The starting design is an 89-residue minibinder that sits with one strand and one helix against its target, adenain from Trichonephila clavipes. Structures and outcomes here are all computed, so any statement about binding reflects the predicted quality of the interface, with no experiment behind it.

Target sequence: MDGNQIQFILSHDPVTAPFFRGVYASDTIPILKKKSTIVVNLDASSQPGSHWLAFYHENNCIEFFDSYGYPPEYYGEGFRDFVSKFSTVSWNCIPFQSPTSNVCGAYCIYFIFKRSQGNSMYSITNTLLHCQKNDFRIFQFVKKRYGVRMIFRQ

Starting binder sequence: MAKAVIDLETGVAYIDLEGFSKSDRKKIRKLLKEFFPVLKRINGRYFNERGFAVSEKDEKEFKKLIKKFEKLAKEIKKDPIKFEFVFEE

Here is the predicted structure of the unmutated complex.
């Protein structure tokens, strides 16, 4: 799943579109002042399937979602500096995605979809924590809801 | 009120930066960066399959990091940093 697919899906889903600001590179993350969501790419300029990360912002509180469970500071000074501007920072501290699967973009879509519906980050992570075979479930969610041709790899 | 929480029961970490100085925020973030590789090893990619085995080495390193957080909390005199961990078997 590439950045164009993520941009198209989240910009056209009536649940996510009102809050979705776009897909950005790690060094171009915009200023967030309103209730909003974004997806950020770790730039590997020659790599297909770059790692995708999601942010949700509301009321000067920033939430960072990473399917591998790393904190935002792990990915560099740009992420550290970005999250430091807000009153609160939250992130999932538990990995959900297998390191061999190719579904990080799908996880970002799932998080943004659920968060845009009004589910808290804690509710979303709690659901993932208690479910089996999350990689496949997340893949199936995106495939079924958006009808995108995707190949599940584990 | 200023808080820093890592809650393994919910899978969410949270920092309320409003109550911390810039210097204290740096200390907290630096320690969180040390903490994450240990968490990844003990939780691994199989965390959502319930439970995991923890080596004696990883358990000792984890306990050292907890003590560092407790010491930092005393130094900055804020609400205690809360940890909730699930280590099976």
């Amino acid at each position: 799943m590439d950045g164009n697919q993520i941009q198209f899906i989240l910009s056209h889903d009536p649940v996510t579109a009102p809050f979705f600001r776009g897909v950005y590179a790690s060094d171009t993350i915009p200023i967030l002042k309103k209730k909003s969501t974004i997806v950020v790419n770790l730039d590997a300029s020659s790599q297909p399937g770059s790692h995708w990360l999601a942010f949700y912002h509301e009321n000067n509180c920033i939430e960072f979602f990473d399917s591998y469970g790393y904190p935002p500071e792990y990915y560099g000074e740009g992420f550290r500096d970005f999250v430091s501007k807000f009153s609160t920072v939250s992130w999932n501290c538990i990995p959900f995605q297998s390191p061999t699967s190719n579904v990080c973009g799908a996880y970002c879509i799932y998080f943004i979809f659920k968060r845009s519906q009004g589910n808290s980050m804690y509710s979303i992570t709690n659901t993932l924590l208690h479910c089996q075979k999350n990689d496949f479930r997340i893949f199936q969610f995106v495939k079924k809801r958006y009808g995108v041709r995707m190949i599940f790899r584990q | 009120m200023a808080k820093a929480v890592i809650d393994l029961e919910t899978g969410v970490a949270y920092i309320d930066l409003e109550g911390f100085s810039k210097s204290d925020r740096k200390k907290i973030r630096k320690l969180l960066k040390e903490f994450f590789p240990v968490l990844k090893r003990i939780n691994g990619r199989y965390f959502n399959e319930r439970g995991f085995a923890v080596s004696e080495k990883d358990e000792k390193e984890f306990k050292k990091l907890i003590k560092k957080f407790e010491k930092l909390a005393k130094e900055i005199k804020k609400d205690p940093i809360k940890f909730e961990f699930v280590f099976e078997e």

The binder's second strand pairs with a target strand and its flanking loops: G11, A13, I15 and L17 form backbone hydrogen bonds with the target's C93, W91, V89 and S87, respectively. Alongside, the binder's first helix runs from the target's S84 past E73 to Y70. Our first template is this design, and each variant is built on and compared with the best so far. The residues we discuss up to position 52 are the binder's, and those from 68 onward are the target's.

We begin with A13G, in the pairing strand, where the alanine rests against the target's W91 and C93. Predicted affinity is essentially unchanged, and the template stays. Glycine gives up that packing but keeps the backbone hydrogen bond to W91, while the binder's I6 now reaches W91, perhaps compensating.

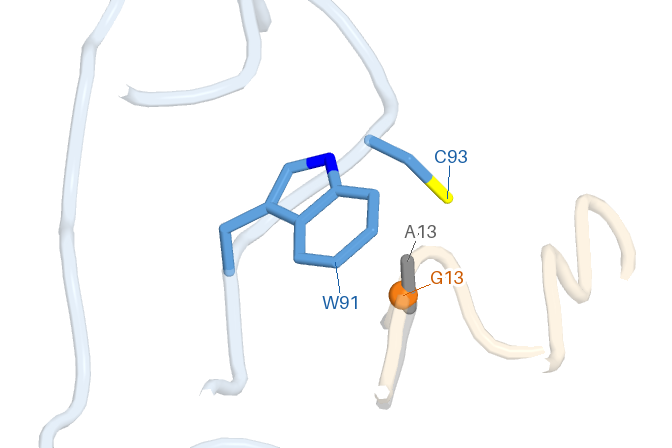
A13G beside the target's W91 and C93, with the old side chain in gray, the new one in orange and target residues in blue. Only one of the repeated predictions is pictured each time, with dashes for its possible hydrogen bonds; the description keeps to bonds found in a majority of the models.

F36A/R45L/F47M changes the helix. F36 lies against the target's P71 and Y74, R45 grazes P99, and F47 touches I94. The variant is computed to be roughly neutral and is not kept. The model cannot place it reliably, however, so this tie is poor evidence that the phenylalanines are dispensable.

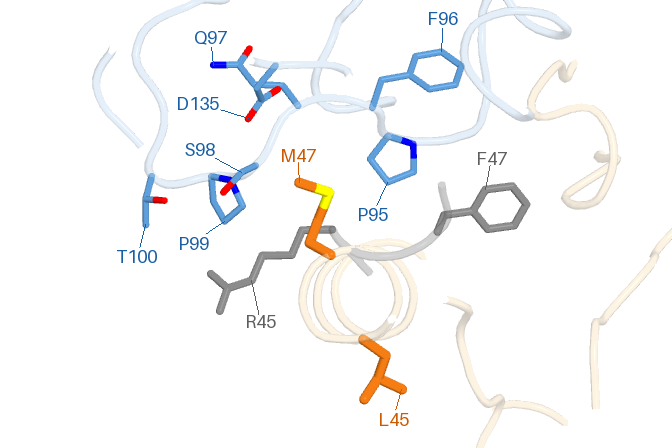
F47M and R45L, with the variant laid onto the earlier pose, near the target's P95 to T100 and D135.

L32R/R45E/F47V revisits two of those helix positions and adds L32, which leans on the target's W91. The model finds this variant less likely to bind and offers no dependable pose. A charged side chain may suit the tryptophan's surroundings poorly, though any of the three substitutions could be responsible.

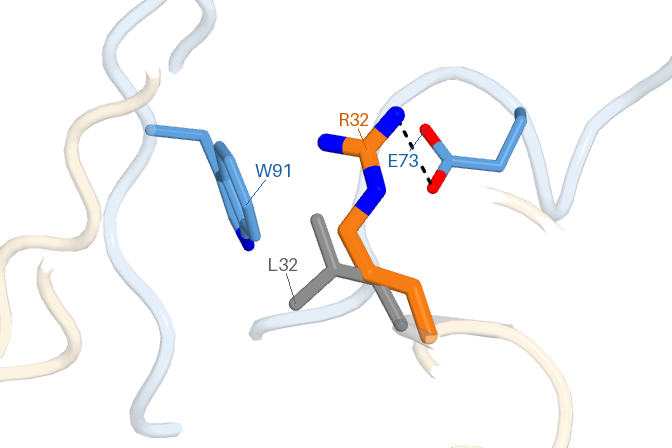
L32R near the target's E73 and W91.

In V12F/E18L/K33R, the strand's V12 contacts the target's T125, while E18 in the following loop and K33 in the helix only brush S87 and E73. Predicted affinity falls. With no trustworthy placement, we can only suspect that phenylalanine is too bulky at position 12.

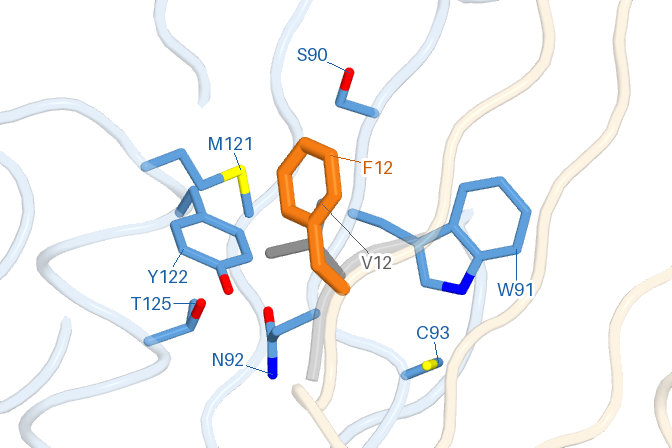
V12F among the target's S90 to C93, M121, Y122 and T125.

Next comes Y14T/I15V/K40E. In the strand, Y14 skims the target's T88 to W91, and I15 bonds to the V89 backbone while touching W91; in the helix, K40 rests on Y70. This combination is predicted to stabilize the complex greatly, and it becomes the template. T14 hydrogen-bonds to S90, V15 keeps the isoleucine's contacts, and E40 lies against Y70 and Y74, hydrogen-bonding to the latter. The binder's D16 also gains a hydrogen bond to T88, and R25 to the backbone of S84 and K85. Threonine and valine both favor strands, so a better-seated strand is plausible, but the credit belongs to the set.

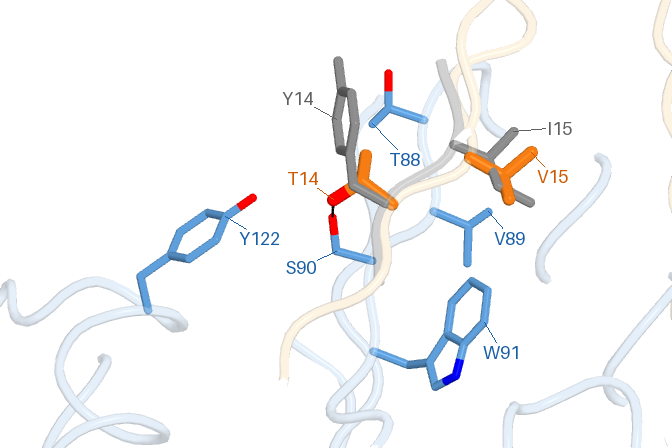
I15V and Y14T with the target's T88 to W91 and Y122.

V15Y/K30Q/L32R replaces that valine against W91, along with helix residues K30, at the fringe of the target's R80, and L32, now touching E73. It is computed to be strongly unfavorable. No convincing pose emerges; a tyrosine may crowd the space where the binder's strand and helix meet the target.

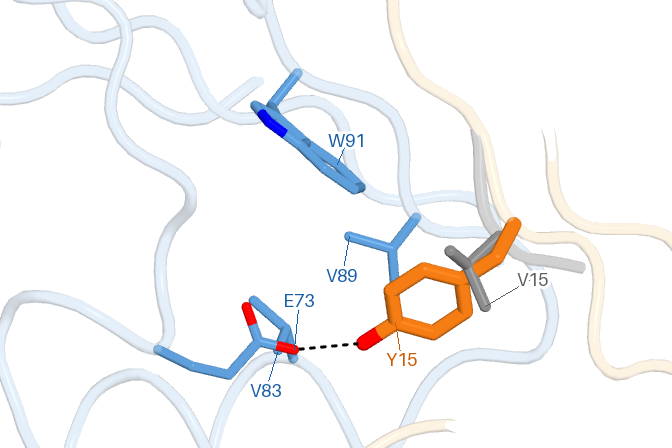
V15Y near the target's E73, V83, V89 and W91.

Consider G11Q/A13F/E40L. G11 and A13 pair with the target's C93 and W91, and E40 holds the hydrogen bond to Y74. Predicted affinity drops sharply, and the model settles on no arrangement. Larger side chains could push the paired strands apart, and leucine cannot make the glutamate's bond, but these effects cannot be separated.

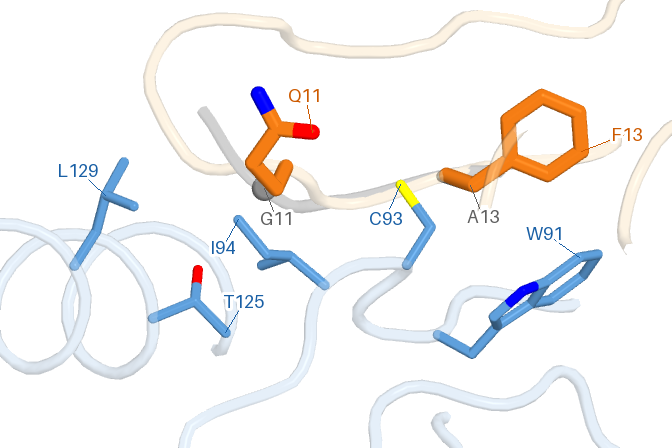
G11Q and A13F beside the target's W91, C93, I94, T125 and L129.

T10I alters the loop just before the pairing strand, where threonine sits against the target's Y122. This substitution alone is predicted to destabilize the complex severely. There is no reliable structure to explain why. Both side chains are beta-branched, which suggests that threonine's smaller size or its hydroxyl matters, perhaps in shaping the turn.

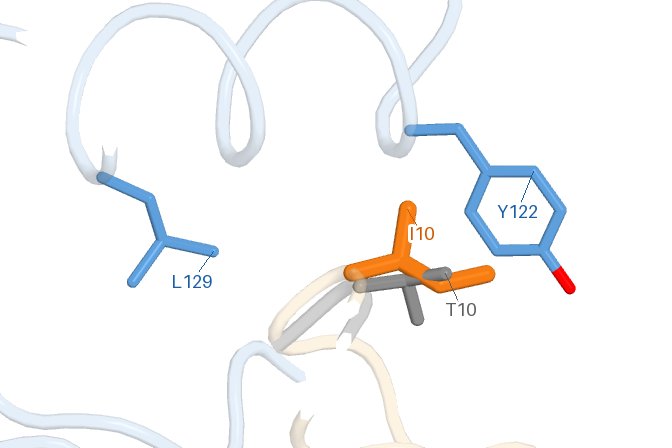
T10I near the target's Y122 and L129.

With L8M/G11S/D16H we change L8, a loop residue lightly touching the target's C93 and I94, the strand glycine paired with C93, and the aspartate bonded to T88. By the model, the variant is far less likely to bind, and its position is unresolved. Both variants replacing G11 fare badly, consistent with a need for glycine, although each carries other substitutions.

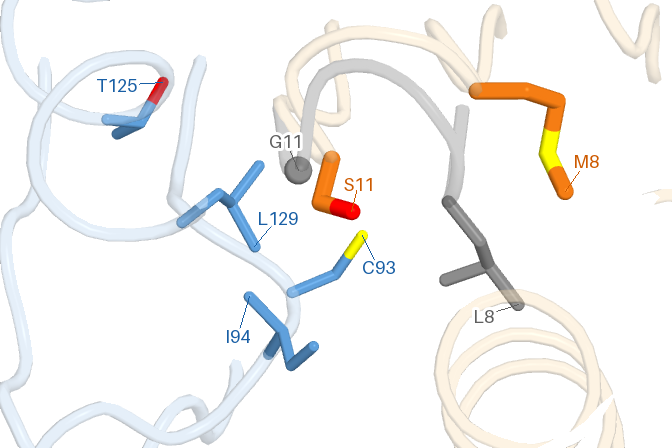
G11S and L8M near the target's C93, I94, T125 and L129.

K26E/F36L/L39A runs along the helix. K26 touches the target's S84 and forms a salt bridge with D81, F36 covers P71, E73 and Y74, and L39 meets Y70 and P71. The result is computed to be highly unfavorable. E26 and A39 have no lasting contact, L36 retains only P71 and Y74, and the binder's R25 loses its hold on K85 and F86. An acid near D81 and smaller hydrophobic side chains probably loosen the helix together.

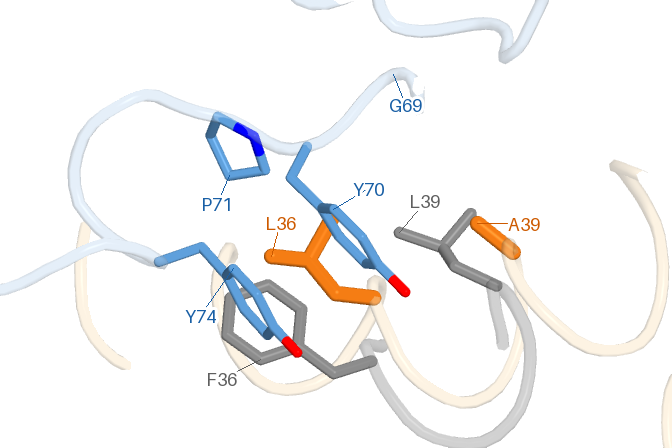
F36L and L39A, with the old binder laid onto the new pose, beside the target's G69, Y70, P71 and Y74.

V15L isolates the strand position that pairs with the target's V89 and touches W91. Predicted affinity falls. Leucine keeps both contacts, yet the binder's D16 loses its hydrogen bond to T88, R25 loses those to S84 and K85, and K33 comes close to the like-charged R80. The longer side chain, less suited to a strand, may shift the binder enough to disturb contacts elsewhere.

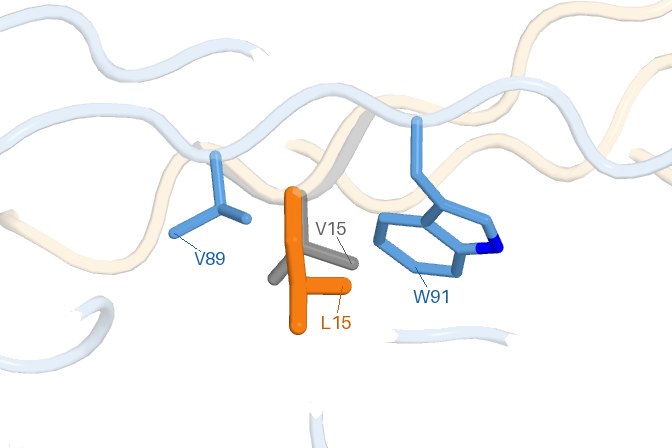
V15L against the target's V89 and W91.

A13G/L17G/K26R combines the alanine on W91 and C93, the loop leucine whose backbone bonds to S87, and the lysine paired with D81. It is predicted to destabilize the complex considerably, with no credible pose. A13G was neutral in the starting design, so suspicion leans toward the other substitutions, or toward the flexibility of glycines in and beside the strand.

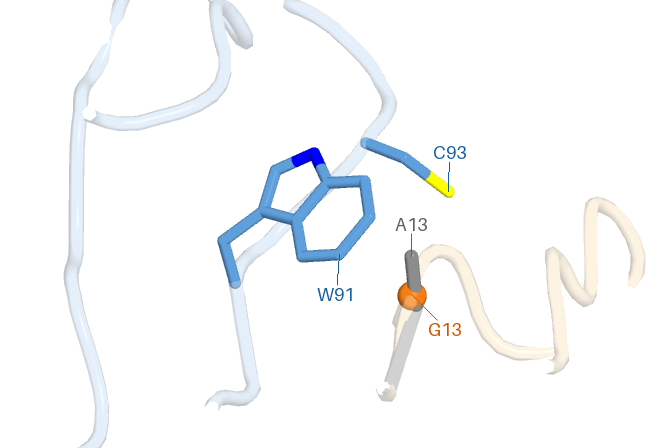
A13G next to the target's W91 and C93.

V15R/K26Y/Y46N again changes the valine on W91 and the lysine at D81, along with helix residue Y46, which lies on the target's P95. The model rates it much less likely to bind and cannot place it with confidence. Arginine may be too large and polar for position 15, and tyrosine cannot form a salt bridge with D81; neither effect is isolated.

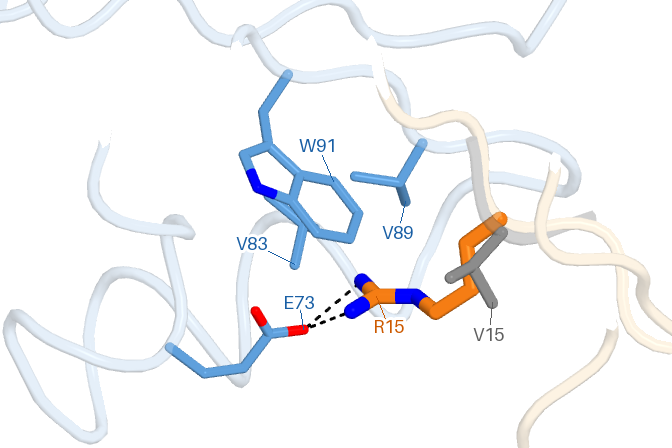
V15R near the target's E73, V83, V89 and W91.

Now take K22L/N43H/F52N. In the helix, K22 touches the target's K85, and N43 hydrogen-bonds to the Y68 backbone while contacting Y70 and P95; F52, in a loop, meets I94. The set is computed to be favorable and becomes the template. L22 lies against S84 and K85, and H43 hydrogen-bonds to the backbone of G69 and C93 while nestling among G69, Y70 and P95. N52 has no persistent contact, and the D16 bond to T88 disappears. Bridging two target loops and removing a positive charge beside K85 may outweigh such losses.

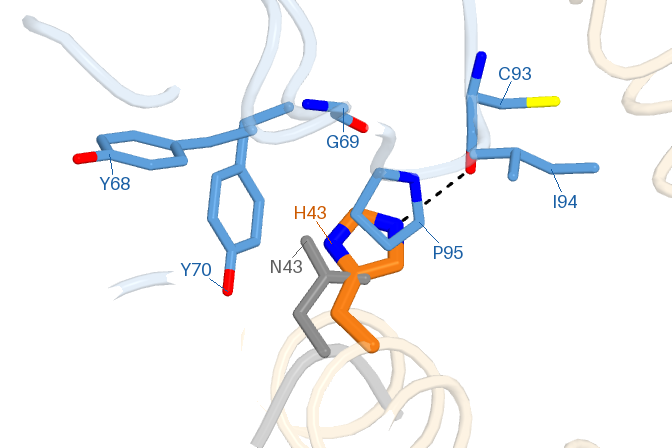
N43H between the target's Y68 to Y70 and C93 to P95.

L22T/R29Y/E40A changes three helix residues: L22 on S84 and K85, E40 bonded to Y74, and R29, which forms a salt bridge with the target's E73 and touches R80, S84 and V89. Predicted affinity falls steeply. T22 only grazes S84, A40 loses steady contact, and Y29 lies against R80, V83, S84 and V89 without the salt bridge. New hydrogen bonds from the binder's T10 and T14 apparently cannot offset a weakened helix.

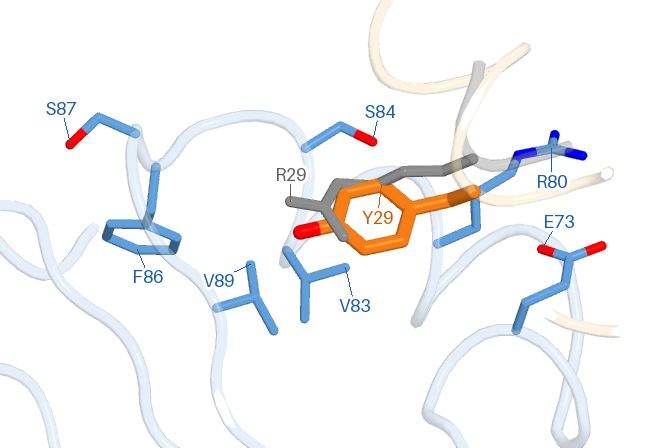
R29Y among the target's E73, R80, V83, S84, F86, S87 and V89.

K33E reverses the charge of a helix residue with no consistent target contact in this template. It is predicted to stabilize the complex, and we carry it forward. E33 forms a salt bridge with the target's R80, the likeliest source of the gain. The D16 bond to T88 also returns, although the binder's K30 now sits near the like-charged R80.

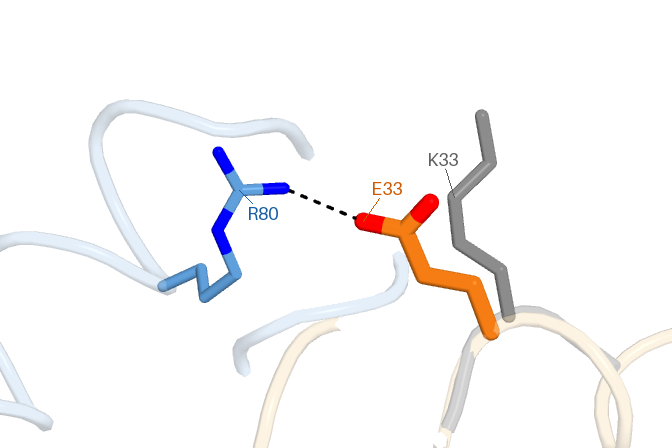
K33E and the target's R80.

R29H changes only the helix arginine that pairs with E73 and lies across R80, S84 and V89. This is computed to be unfavorable, so the template stands. Histidine touches the same residues and hydrogen-bonds to E73, but the salt bridge is gone, as is the packing of the binder's K26 on D81. Together with the tyrosine variant, this suggests that positive charge matters here.

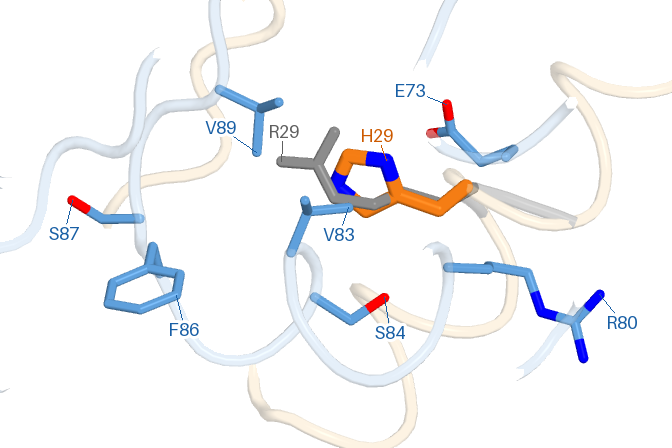
R29H among the target's E73, R80, V83, S84, F86, S87 and V89.

The best design overall carries Y14T/I15V/K22L/K33E/K40E/N43H/F52N. The model finds it far more likely to bind than the start and is confident about its interface.

Final binder sequence: MAKAVIDLETGVATVDLEGFSLSDRKKIRKLLEEFFPVLERIHGRYFNERGNAVSEKDEKEFKKLIKKFEKLAKEIKKDPIKFEFVFEE

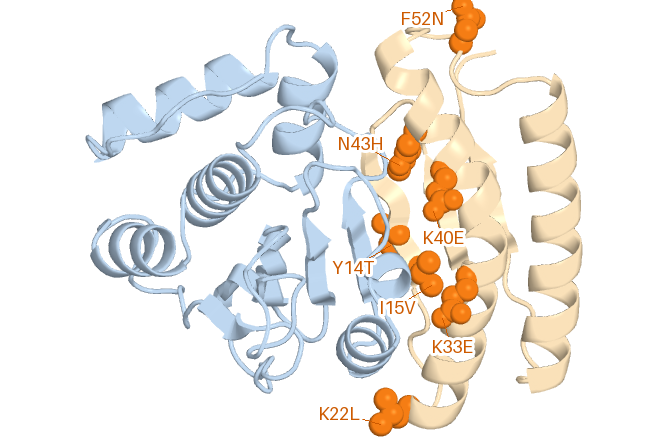
The final complex, with the target in pale blue, the binder in pale orange and side chains that differ from the start as orange spheres.

What the predictions favor against this target is, first, a strand paired with its S87 to C93, carrying compact side chains: glycine at binder position 11, valine at 12, a small residue at 13 and valine at 15 against W91. Threonine at 10 meets Y122, while T14 and D16 hydrogen-bond to S90 and T88.

Second, they favor a helix that matches the target's charges, with arginine at 29 for E73, glutamate at 33 for R80, and probably lysine at 26 beside D81. The best design also places L22 by K85, R25 on the S84 and K85 backbone, F36 and L39 over P71, E40 at Y74, H43 between the G69 and C93 loops, and Y46 and F47 on P95, though none of these is tested alone.

The clearest things to avoid, by the model, are isoleucine at 10, leucine at 15 and histidine in place of R29. Variants with several substitutions also caution, less conclusively, against adding bulk along the pairing strand or trimming the helix side chains that cover P71 and Y74.